# Nanobody variants against Saprospirales heat shock protein 15

A phenylalanine on one of the target's helices was the landmark of this site: both CDR1 and CDR3 of the starting nanobody leaned against it. The target was heat shock protein 15 from Saprospirales. All structures and outcomes here were computed, and none was measured at the bench.

Target sequence: MDKVRVDKWLWSVRIFKSRTLASNACKKGHVRVDGQILKPSSFVKRGDLLEVRKNNFNMRFKVVDLIEKRVSAKLAEPCYEDHTPEEELNKFKAWFMNGRAAEFREKGAGRPTKRDRRQIDGFKEGDSMLEQLDWEEEE

Starting nanobody: QWQLVESGGGLVQAGGSLRLSCTASGFTIRNALLGWYRQTAGNEREWVAFINLGGSADYADSVKGRFTISRDNAKNTVYLQMNSLKPEDTAVYYCAAGRVAWMRGSWGQGTPVTVSS

Backbone model:
């Protein structure tokens, strides 16, 4: 296999939770290669450098392997490399260092609920959508 | 299931060195931002060191020049080399990892470090 639809690939490697979300991101112009907006039906190939806007972050992923079925996180991880620029990583670093990840230290001991995460004050603002959102989505 | 397990803590005399390790399972660190934090009893957890995907590192002023963070993607492990240790460095040390693609982070369970005078 030498190409996969971008909406299918983004879903398969778990960058988006559903194919509909991946397709909608493409339709909104949030998915690009070489500055060109990709339609949901556009193809990606190994070595493509995808620009993906998600949750106010401008992420960048190099396509390493092509799959067209959604797999586990462990199997999805080697399919791409995160090439997000330093400026965007600095935005994520600020969230990370503000202690949002600090509230989620023991996976087996019970994750904090929304009530338990009240001291993560930035979650009310648009740039505090990280570990807490991930836990709510698993529910 | 993201897991981080710290090791390498213990008792050491002032001026000594320790190397902390943190091994990840359930995800690869290749695509993760990694950091170390520490906490003393009754105090808020304090940031110590950070390393991005490309290996660029940053440190809290209190440890700069003495501590070095590094990553070994092949072993799925992040390290904190702590040199010239002071009694003030006594704390429980936690590693942390964050993934931009999934907007997700995780903590380890901590490894205690005691630096005696």
């Amino acid at each position: 296999m030498d190409k996969v639809r971008v909406d299918k690939w983004l879903w398969s490697v778990r960058i988006f939770k559903s194919r509909t979300l991946a397709s909608n991101a493409c339709k909104k112009g949030h998915v690009r290669v070489d500055g060109q907006i990709l339609k949901p039906s556009s193809f990606v190939k190994r070595g493509d450098l995808l620009e993906v806007r998600k949750n106010n972050f401008n992420m960048r992923f190099k396509v390493v392997d092509l799959i067209e079925k959604r797999v586990s996180a462990k199997l999805a991880e080697p399919c791409y490399e995160d090439h997000t620029p330093e400026e965007e990583l600095n935005k994520f670093k600020a969230w990370f260092m503000n202690g949002r990840a600090a509230e989620f230290r023991e996976k087996g001991a019970g994750r904090p609920t929304k009530r338990d995460r009240r001291q993560i004050d930035g979650f009310k603002e648009g740039d505090s959508m990280l570990e807490q959102l991930d836990w709510e989505e698993e529910e | 299931q993201w897991q981080l397990v710290e090791s390498g803590g213990g008792l050491v005399q002032a001026g000594g060195s320790l190397r902390l390790s943190c091994t990840a399972s359930g995800f690869t660190i290749r695509n993760a931002l990694l950091g170390w934090y520490r906490q003393t009893a009754g105090n808020e957890r304090e940031w110590v060191a950070f390393i991005n995907l490309g290996g660029s590192a940053d440190y809290a002023d209190s440890v700069k020049g003495r501590f070095t963070i590094s990553r070994d993607n092949a072993k799925n492990t992040v390290y904190l080399q702590m040199n010239s240790l002071k009694p003030e460095d006594t704390a429980v040390y936690y590693c942390a990892a964050g993934r931009v693609a999934w907007m997700r982070g995780s903590w380890g369970q901590g490894t205690p470090v005691t630096v005696s005078s």

Numbering is sequential along each chain, with no antibody scheme, which makes that phenylalanine target F92. Every replacement was made in the nanobody, and each trial was built on and compared with the running best.

## 1. M103→D and G105→I

Predicted binding after M103→D and G105→I remained comparable. In CDR3, M103 had rested on target F57, M59, F92 and M129, while G105 only grazed target W95, A101 and F104. The variant could not be placed reliably, so the contacts did not explain why a charge was tolerated at a greasy spot. The starting design stayed the running best.

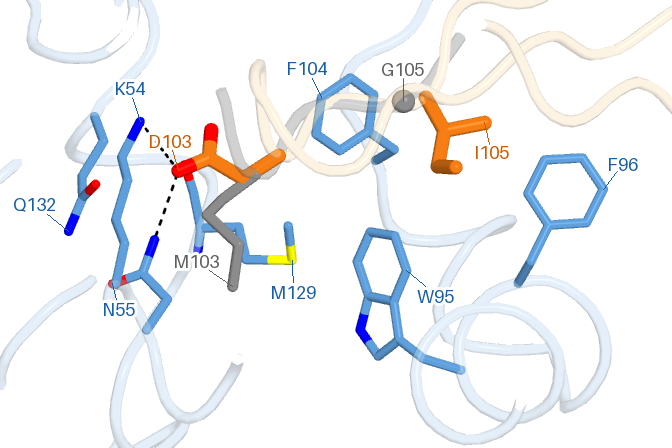
M103→D and G105→I near target W95, F96 and M129, with old side chains gray, new ones orange and target residues blue. Each close-up shows one of several predicted models, with close polar atoms joined by dashes; the text follows the consensus of the predictions, so the two can differ.

## 2. V100→F

In silico, the V100→F variant's affinity was on par with the running best. This CDR3 valine had sat against target M59 and F92. Phenylalanine is just as nonpolar and much larger, but where its ring went was uncertain. Valine was retained.

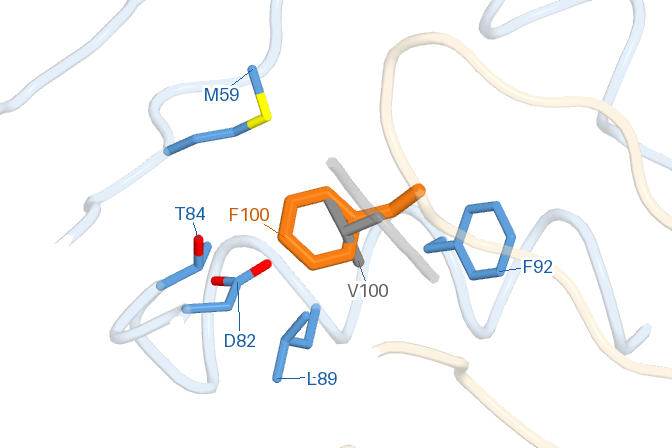
V100→F with target M59, L89 and F92.

## 3. M103→I

By prediction, M103→I seemed to leave affinity where it was. The pose moved, and the isoleucine kept target F57 while trading M59, F92 and M129 for K54, N55 and W95. Binder R104 also picked up target W135. Gains and losses plausibly cancelled, and methionine stayed.

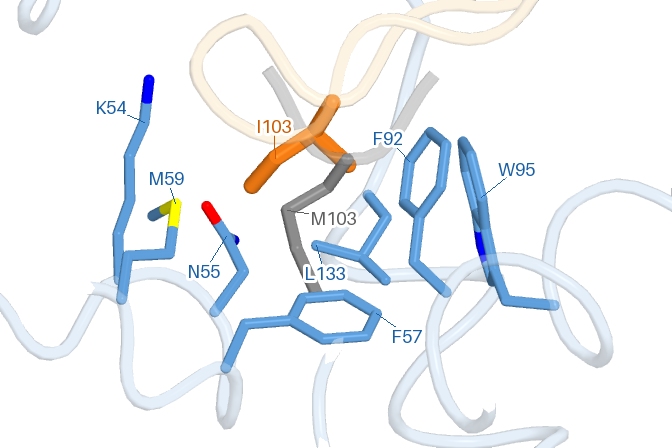
M103→I with target K54, N55, F57 and W95.

## 4. A97→P

A97→P was a predicted loss for binding. The alanine, at the base of CDR3, had only brushed target F96, and the proline variant gave no dependable pose. Proline restricts the backbone and removes its amide hydrogen, so it may have distorted the start of the loop. It was dropped.

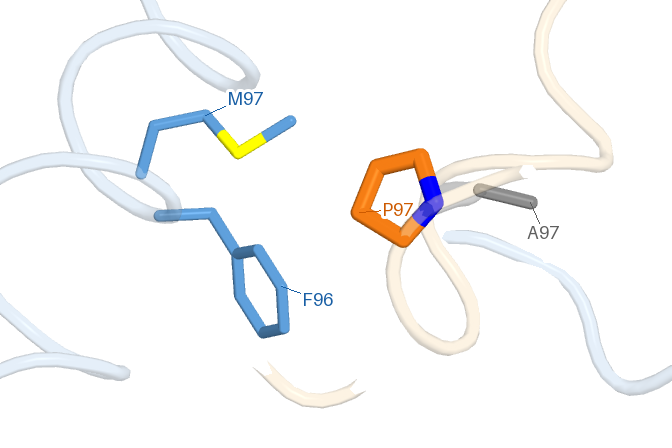
A97→P with target F96 and M97.

## 5. R99→L and W102→Y

The variant with R99→L and W102→Y was expected to bind more tightly than the running best. In CDR3, R99 had formed a salt bridge with target E77 and a hydrogen bond to Y80, whereas leucine simply lay against E77.

At binder position 102, tyrosine kept tryptophan's hydrogen bond to target Y80 but bonded to the backbone of V13 instead of R14. It still touched target R14 and E77, gave up A73, and added packing on I15 and Y80. The smaller ring may have fitted this corner better, though neither replacement was tested alone. Both were carried forward.

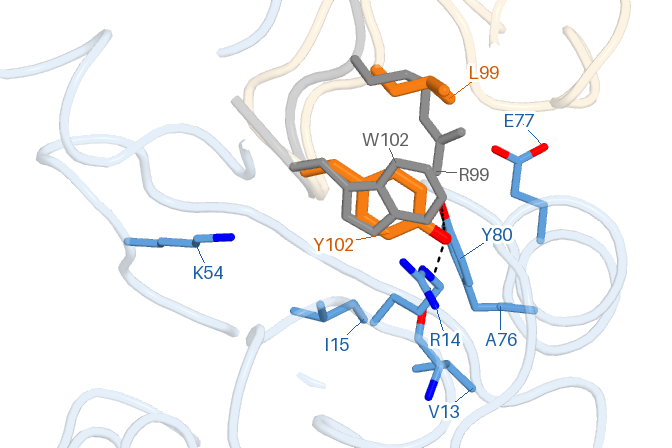
R99→L and W102→Y with target V13, R14, I15, E77 and Y80.

## 6. L53→I and A101→I

For L53→I with A101→I, the computed verdict was no effect. In CDR2, I53 held target D82 but let go of L89. In CDR3, I101 kept alanine's backbone hydrogen bond to target K54 and its contacts with F61 and Y80, adding I15. Binder Y102, however, lost its hydrogen bonds to target V13 and Y80 and its contact with E77, perhaps offsetting that addition. Neither replacement was kept.

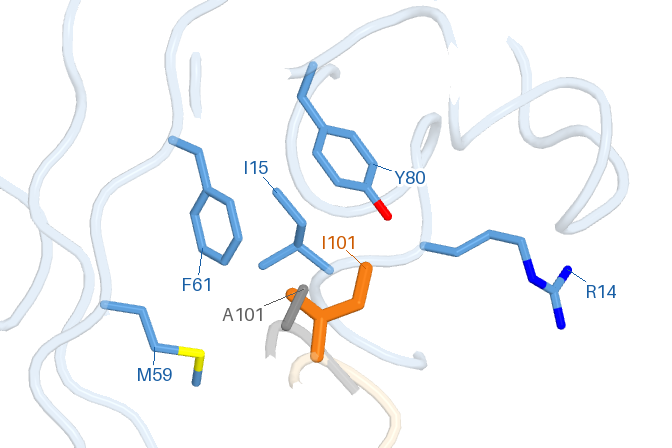
A101→I with target I15, F61 and Y80.

## 7. N31→S

Modelled binding deteriorated after N31→S. This CDR1 asparagine had hydrogen-bonded to the backbone of target E77, Y80 and D82 while lying along Y80, E81 and D82. Serine made no lasting contact, probably because it was too short to span those groups. The nanobody shifted, and its R30, L53 and Y102 lost contacts too. Asparagine stayed.

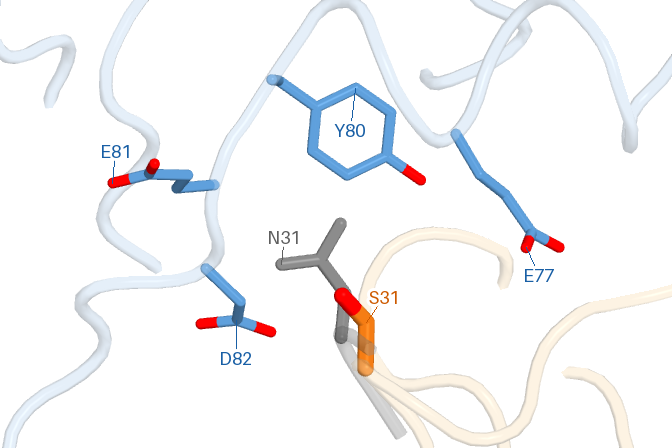
N31→S with target E77, Y80, E81 and D82.

## 8. G98→P

In silico, the G98→P variant's affinity declined sharply relative to the running best. This CDR3 glycine had made only glancing contact with target F92 and F96, and no trustworthy pose emerged for proline. The loop may have needed a backbone shape or close clearance that proline could not offer. Glycine was retained.

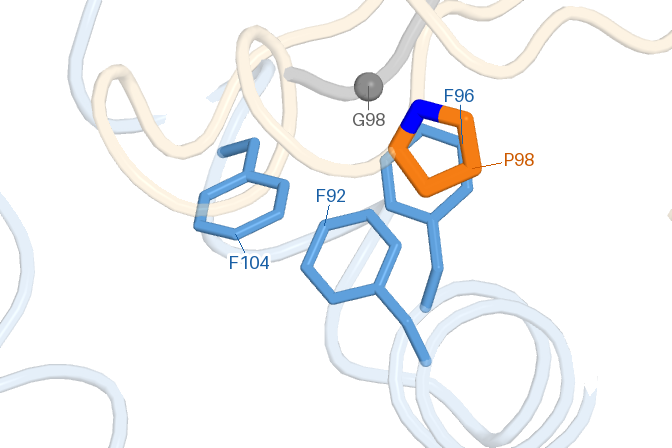
G98→P overlaid on the earlier design's pose, with target F92, F96 and F104.

## 9. V100→M

V100→M appeared to leave predicted affinity higher. Methionine kept valine's contacts with target M59 and F92 and extended to F57, T84 and L89, while binder M103 gained target N55. A long, flexible side chain presumably followed this largely nonpolar pocket better than short valine or rigid phenylalanine. This variant became the running best.

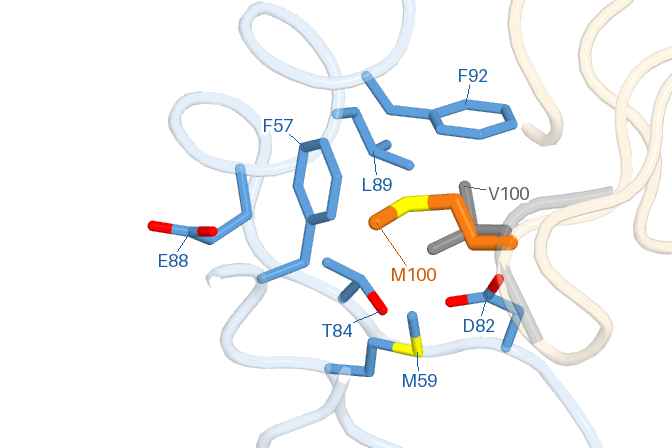
V100→M with target F57, M59, T84, L89 and F92.

## 10. M100→I and M103→F

Together, M100→I and M103→F were a loss for computed binding. I100 no longer reached target F57 or T84, and binder L33 came off target L89. F103 kept methionine's partners and added target K54 and L133, but that broader contact did not rescue the pair. Shorter reach at position 100 was a possible cause, though not an isolated one. Both methionines stayed.

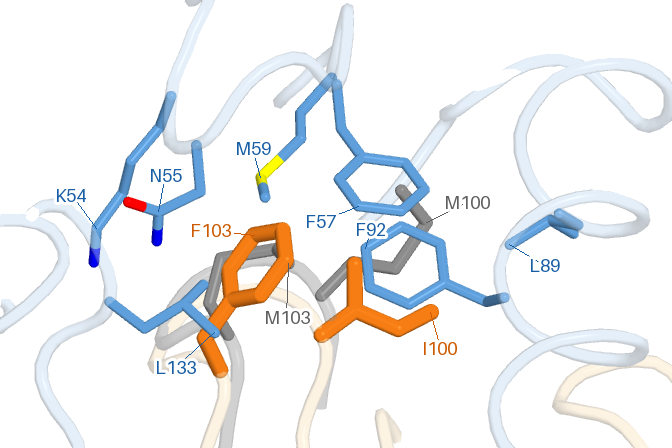
M100→I and M103→F with target K54, F57, M59, F92 and L133.

## 11. F27→D

The F27→D variant was expected to bind far more weakly than the running best. F27, in CDR1, had scarcely met target K74 and E77, and the variant's placement was unresolved, so direct contacts explained little. An aromatic residue here often supports the CDR1 fold, and aspartate may have removed that support while bringing negative charge near target E77. It was discarded.

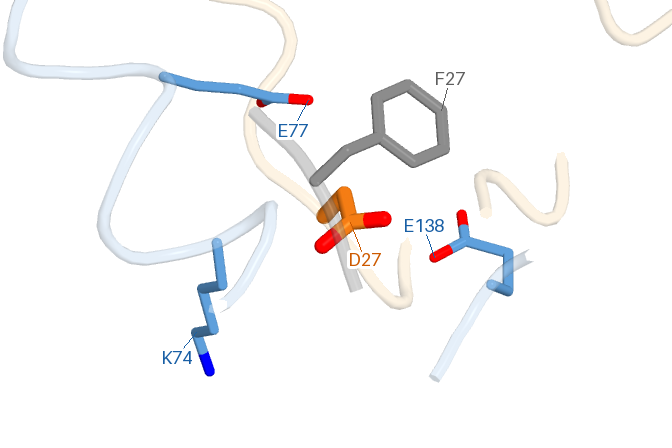
F27→D with target K74 and E77.

## 12. M100→H

For M100→H, the prediction was unfavorable. Histidine still touched target M59, L89 and F92 and made hydrogen bonds to D82 and T84, but lost F57. Elsewhere, binder Y37 and F50 gained contact with target F96, while binder Y102, M103 and R104 each lost ground. The new hydrogen bonds may not have repaid the cost of burying a polar ring. Methionine was kept.

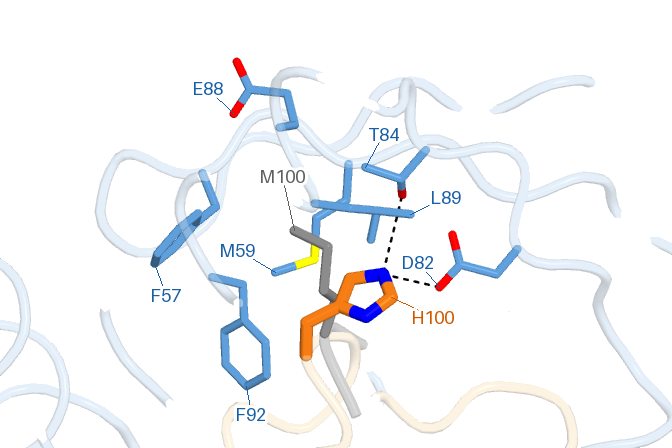
M100→H with target F57, D82, T84 and F92.

## 13. M100→L and Y102→T

Predicted binding after M100→L and Y102→T remained comparable. Leucine preserved methionine's contacts apart from target L89. Threonine touched only target R14, giving up tyrosine's hydrogen bonds and other packing. In the altered pose, binder Y37 bonded to the backbone of target F96, while binder W2 and M103 lost contacts. These changes did not readily explain the tie, and the running best stood.

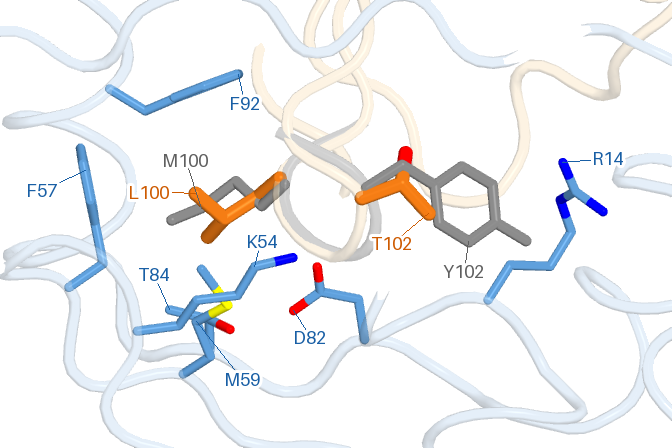
M100→L and Y102→T with target R14, F57, M59 and F92.

## 14. L99→N and M100→I

In silico, affinity with L99→N and M100→I declined relative to the running best. L99 had rested on target E77, whereas asparagine merely skimmed E77, Y80 and F92. I100 again fell short of target F57 and T84. The pose changed, costing binder W2, L53 and Y102 contacts, although binder F50 gained target F96. Either replacement could have been responsible, and neither was kept.

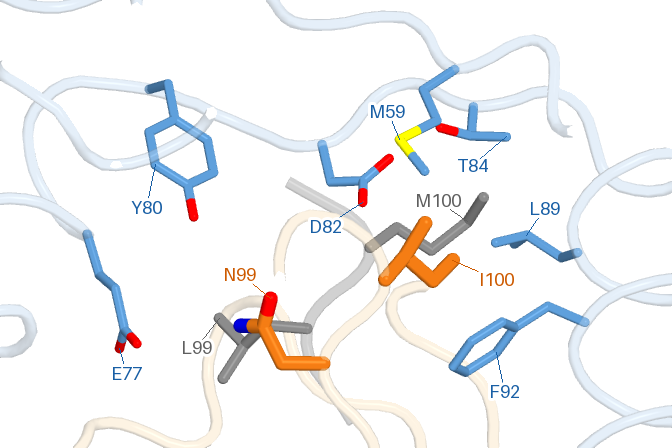
L99→N and M100→I with target M59, E77, Y80 and F92.

## 15. G54→Y

G54→Y seemed to leave modelled affinity higher. This CDR2 glycine had had no stable partner. Tyrosine hydrogen-bonded to the backbone of target H83 and T84 and lay against H83, E86 and L89, so it probably helped by covering unused surface with a ring and anchoring it with polar bonds. Binder F50, N52 and S56 gained contacts as well, while binder N31 and L33 lost some packing. Y54 was carried forward.

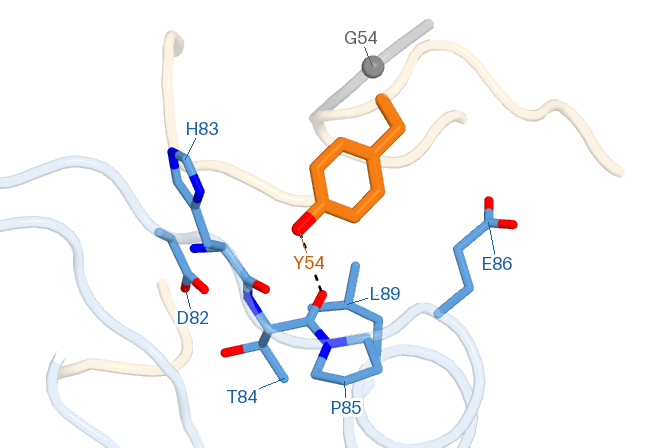
G54→Y with target H83, T84, E86 and L89.

## 16. G26→D and L53→H

G26→D with L53→H was a predicted gain for binding. H53 kept leucine's packing on target D82 and L89 and added a hydrogen bond to the D82 backbone. In CDR1, D26 only grazed target K74, as glycine had, though their opposite charges might have helped. Binder N31 regained packing on target Y80, and binder R104 lost target W135. The credit could not be divided, and both replacements entered the running best.

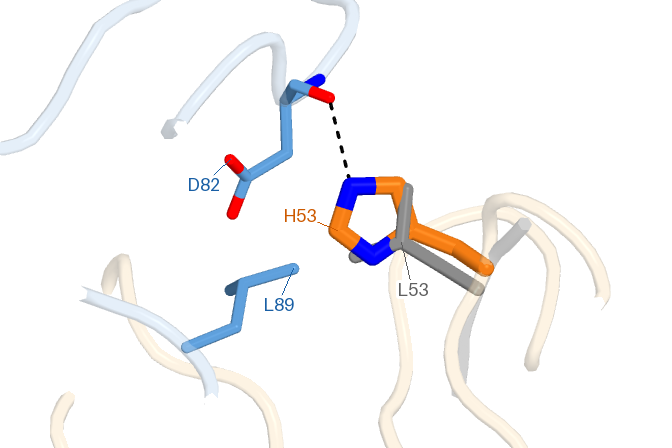
L53→H with target D82 and L89.

## 17. A101→F and Y102→E

With A101→F and Y102→E, the nanobody was expected to bind more weakly than the running best. F101 added target I15, M59 and a backbone hydrogen bond to N55 to alanine's contacts. E102 held none of tyrosine's partners, target V13, R14, I15 and Y80. As the pose moved, binder G105 and W107 gained hydrogen bonds and binder M100 left target T84. Either crowding by the ring or a poorly placed charge could have caused the decline. Both were rejected.

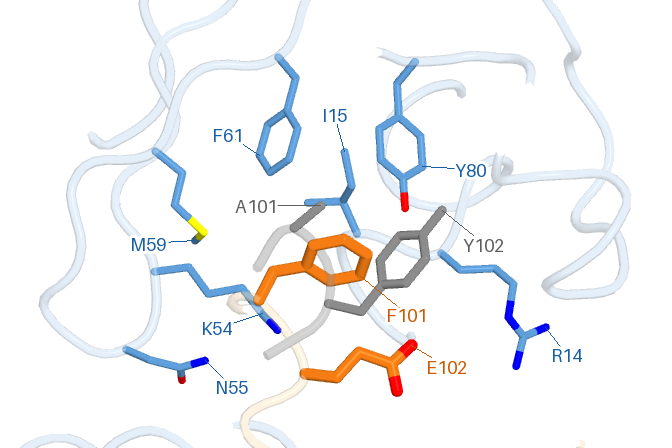
A101→F and Y102→E with target R14, I15, F61 and Y80.

## The overall best design

The best design came from trial 16 and carried G26→D, L53→H, G54→Y, R99→L, V100→M and W102→Y. It was predicted to bind far better than the start, with a confidently modelled interface.

Final nanobody: QWQLVESGGGLVQAGGSLRLSCTASDFTIRNALLGWYRQTAGNEREWVAFINHYGSADYADSVKGRFTISRDNAKNTVYLQMNSLKPEDTAVYYCAAGLMAYMRGSWGQGTPVTVSS

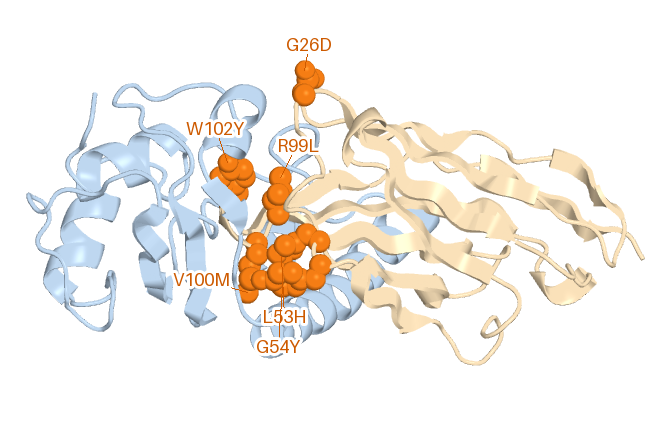
The whole final complex, with the target pale blue, the binder pale orange and side chains that differ from the start as orange spheres.

## What this target wants from a binder

In CDR3, the predictions favored a flexible, nonpolar side chain at position 100, with methionine reaching target F57, M59 and F92. Binder L99 and Y102 were favored as a pair beside target E77 and Y80, although T102 tied when combined with L100. Alanine sufficed at binder position 101, and no variant at 103 beat methionine.

In CDR1 and CDR2, they favored side chains that both pack and hydrogen-bond to the target backbone from Y80 to T84: binder N31, Y54 and H53, the last tested only alongside D26. Binder D58 paired with target K93, and framework aromatics covered target F96, M97 and F104, but these positions were never varied.

The predictions argued against proline at binder positions 97 and 98, aspartate at 27, serine at 31 and histidine at 100. Pairs containing I100, and F101 with E102, also fared worse. The largest predicted losses came at binder F27 and G98, which hardly contacted the target, so a sparse contact was no sign that a residue was safe to replace.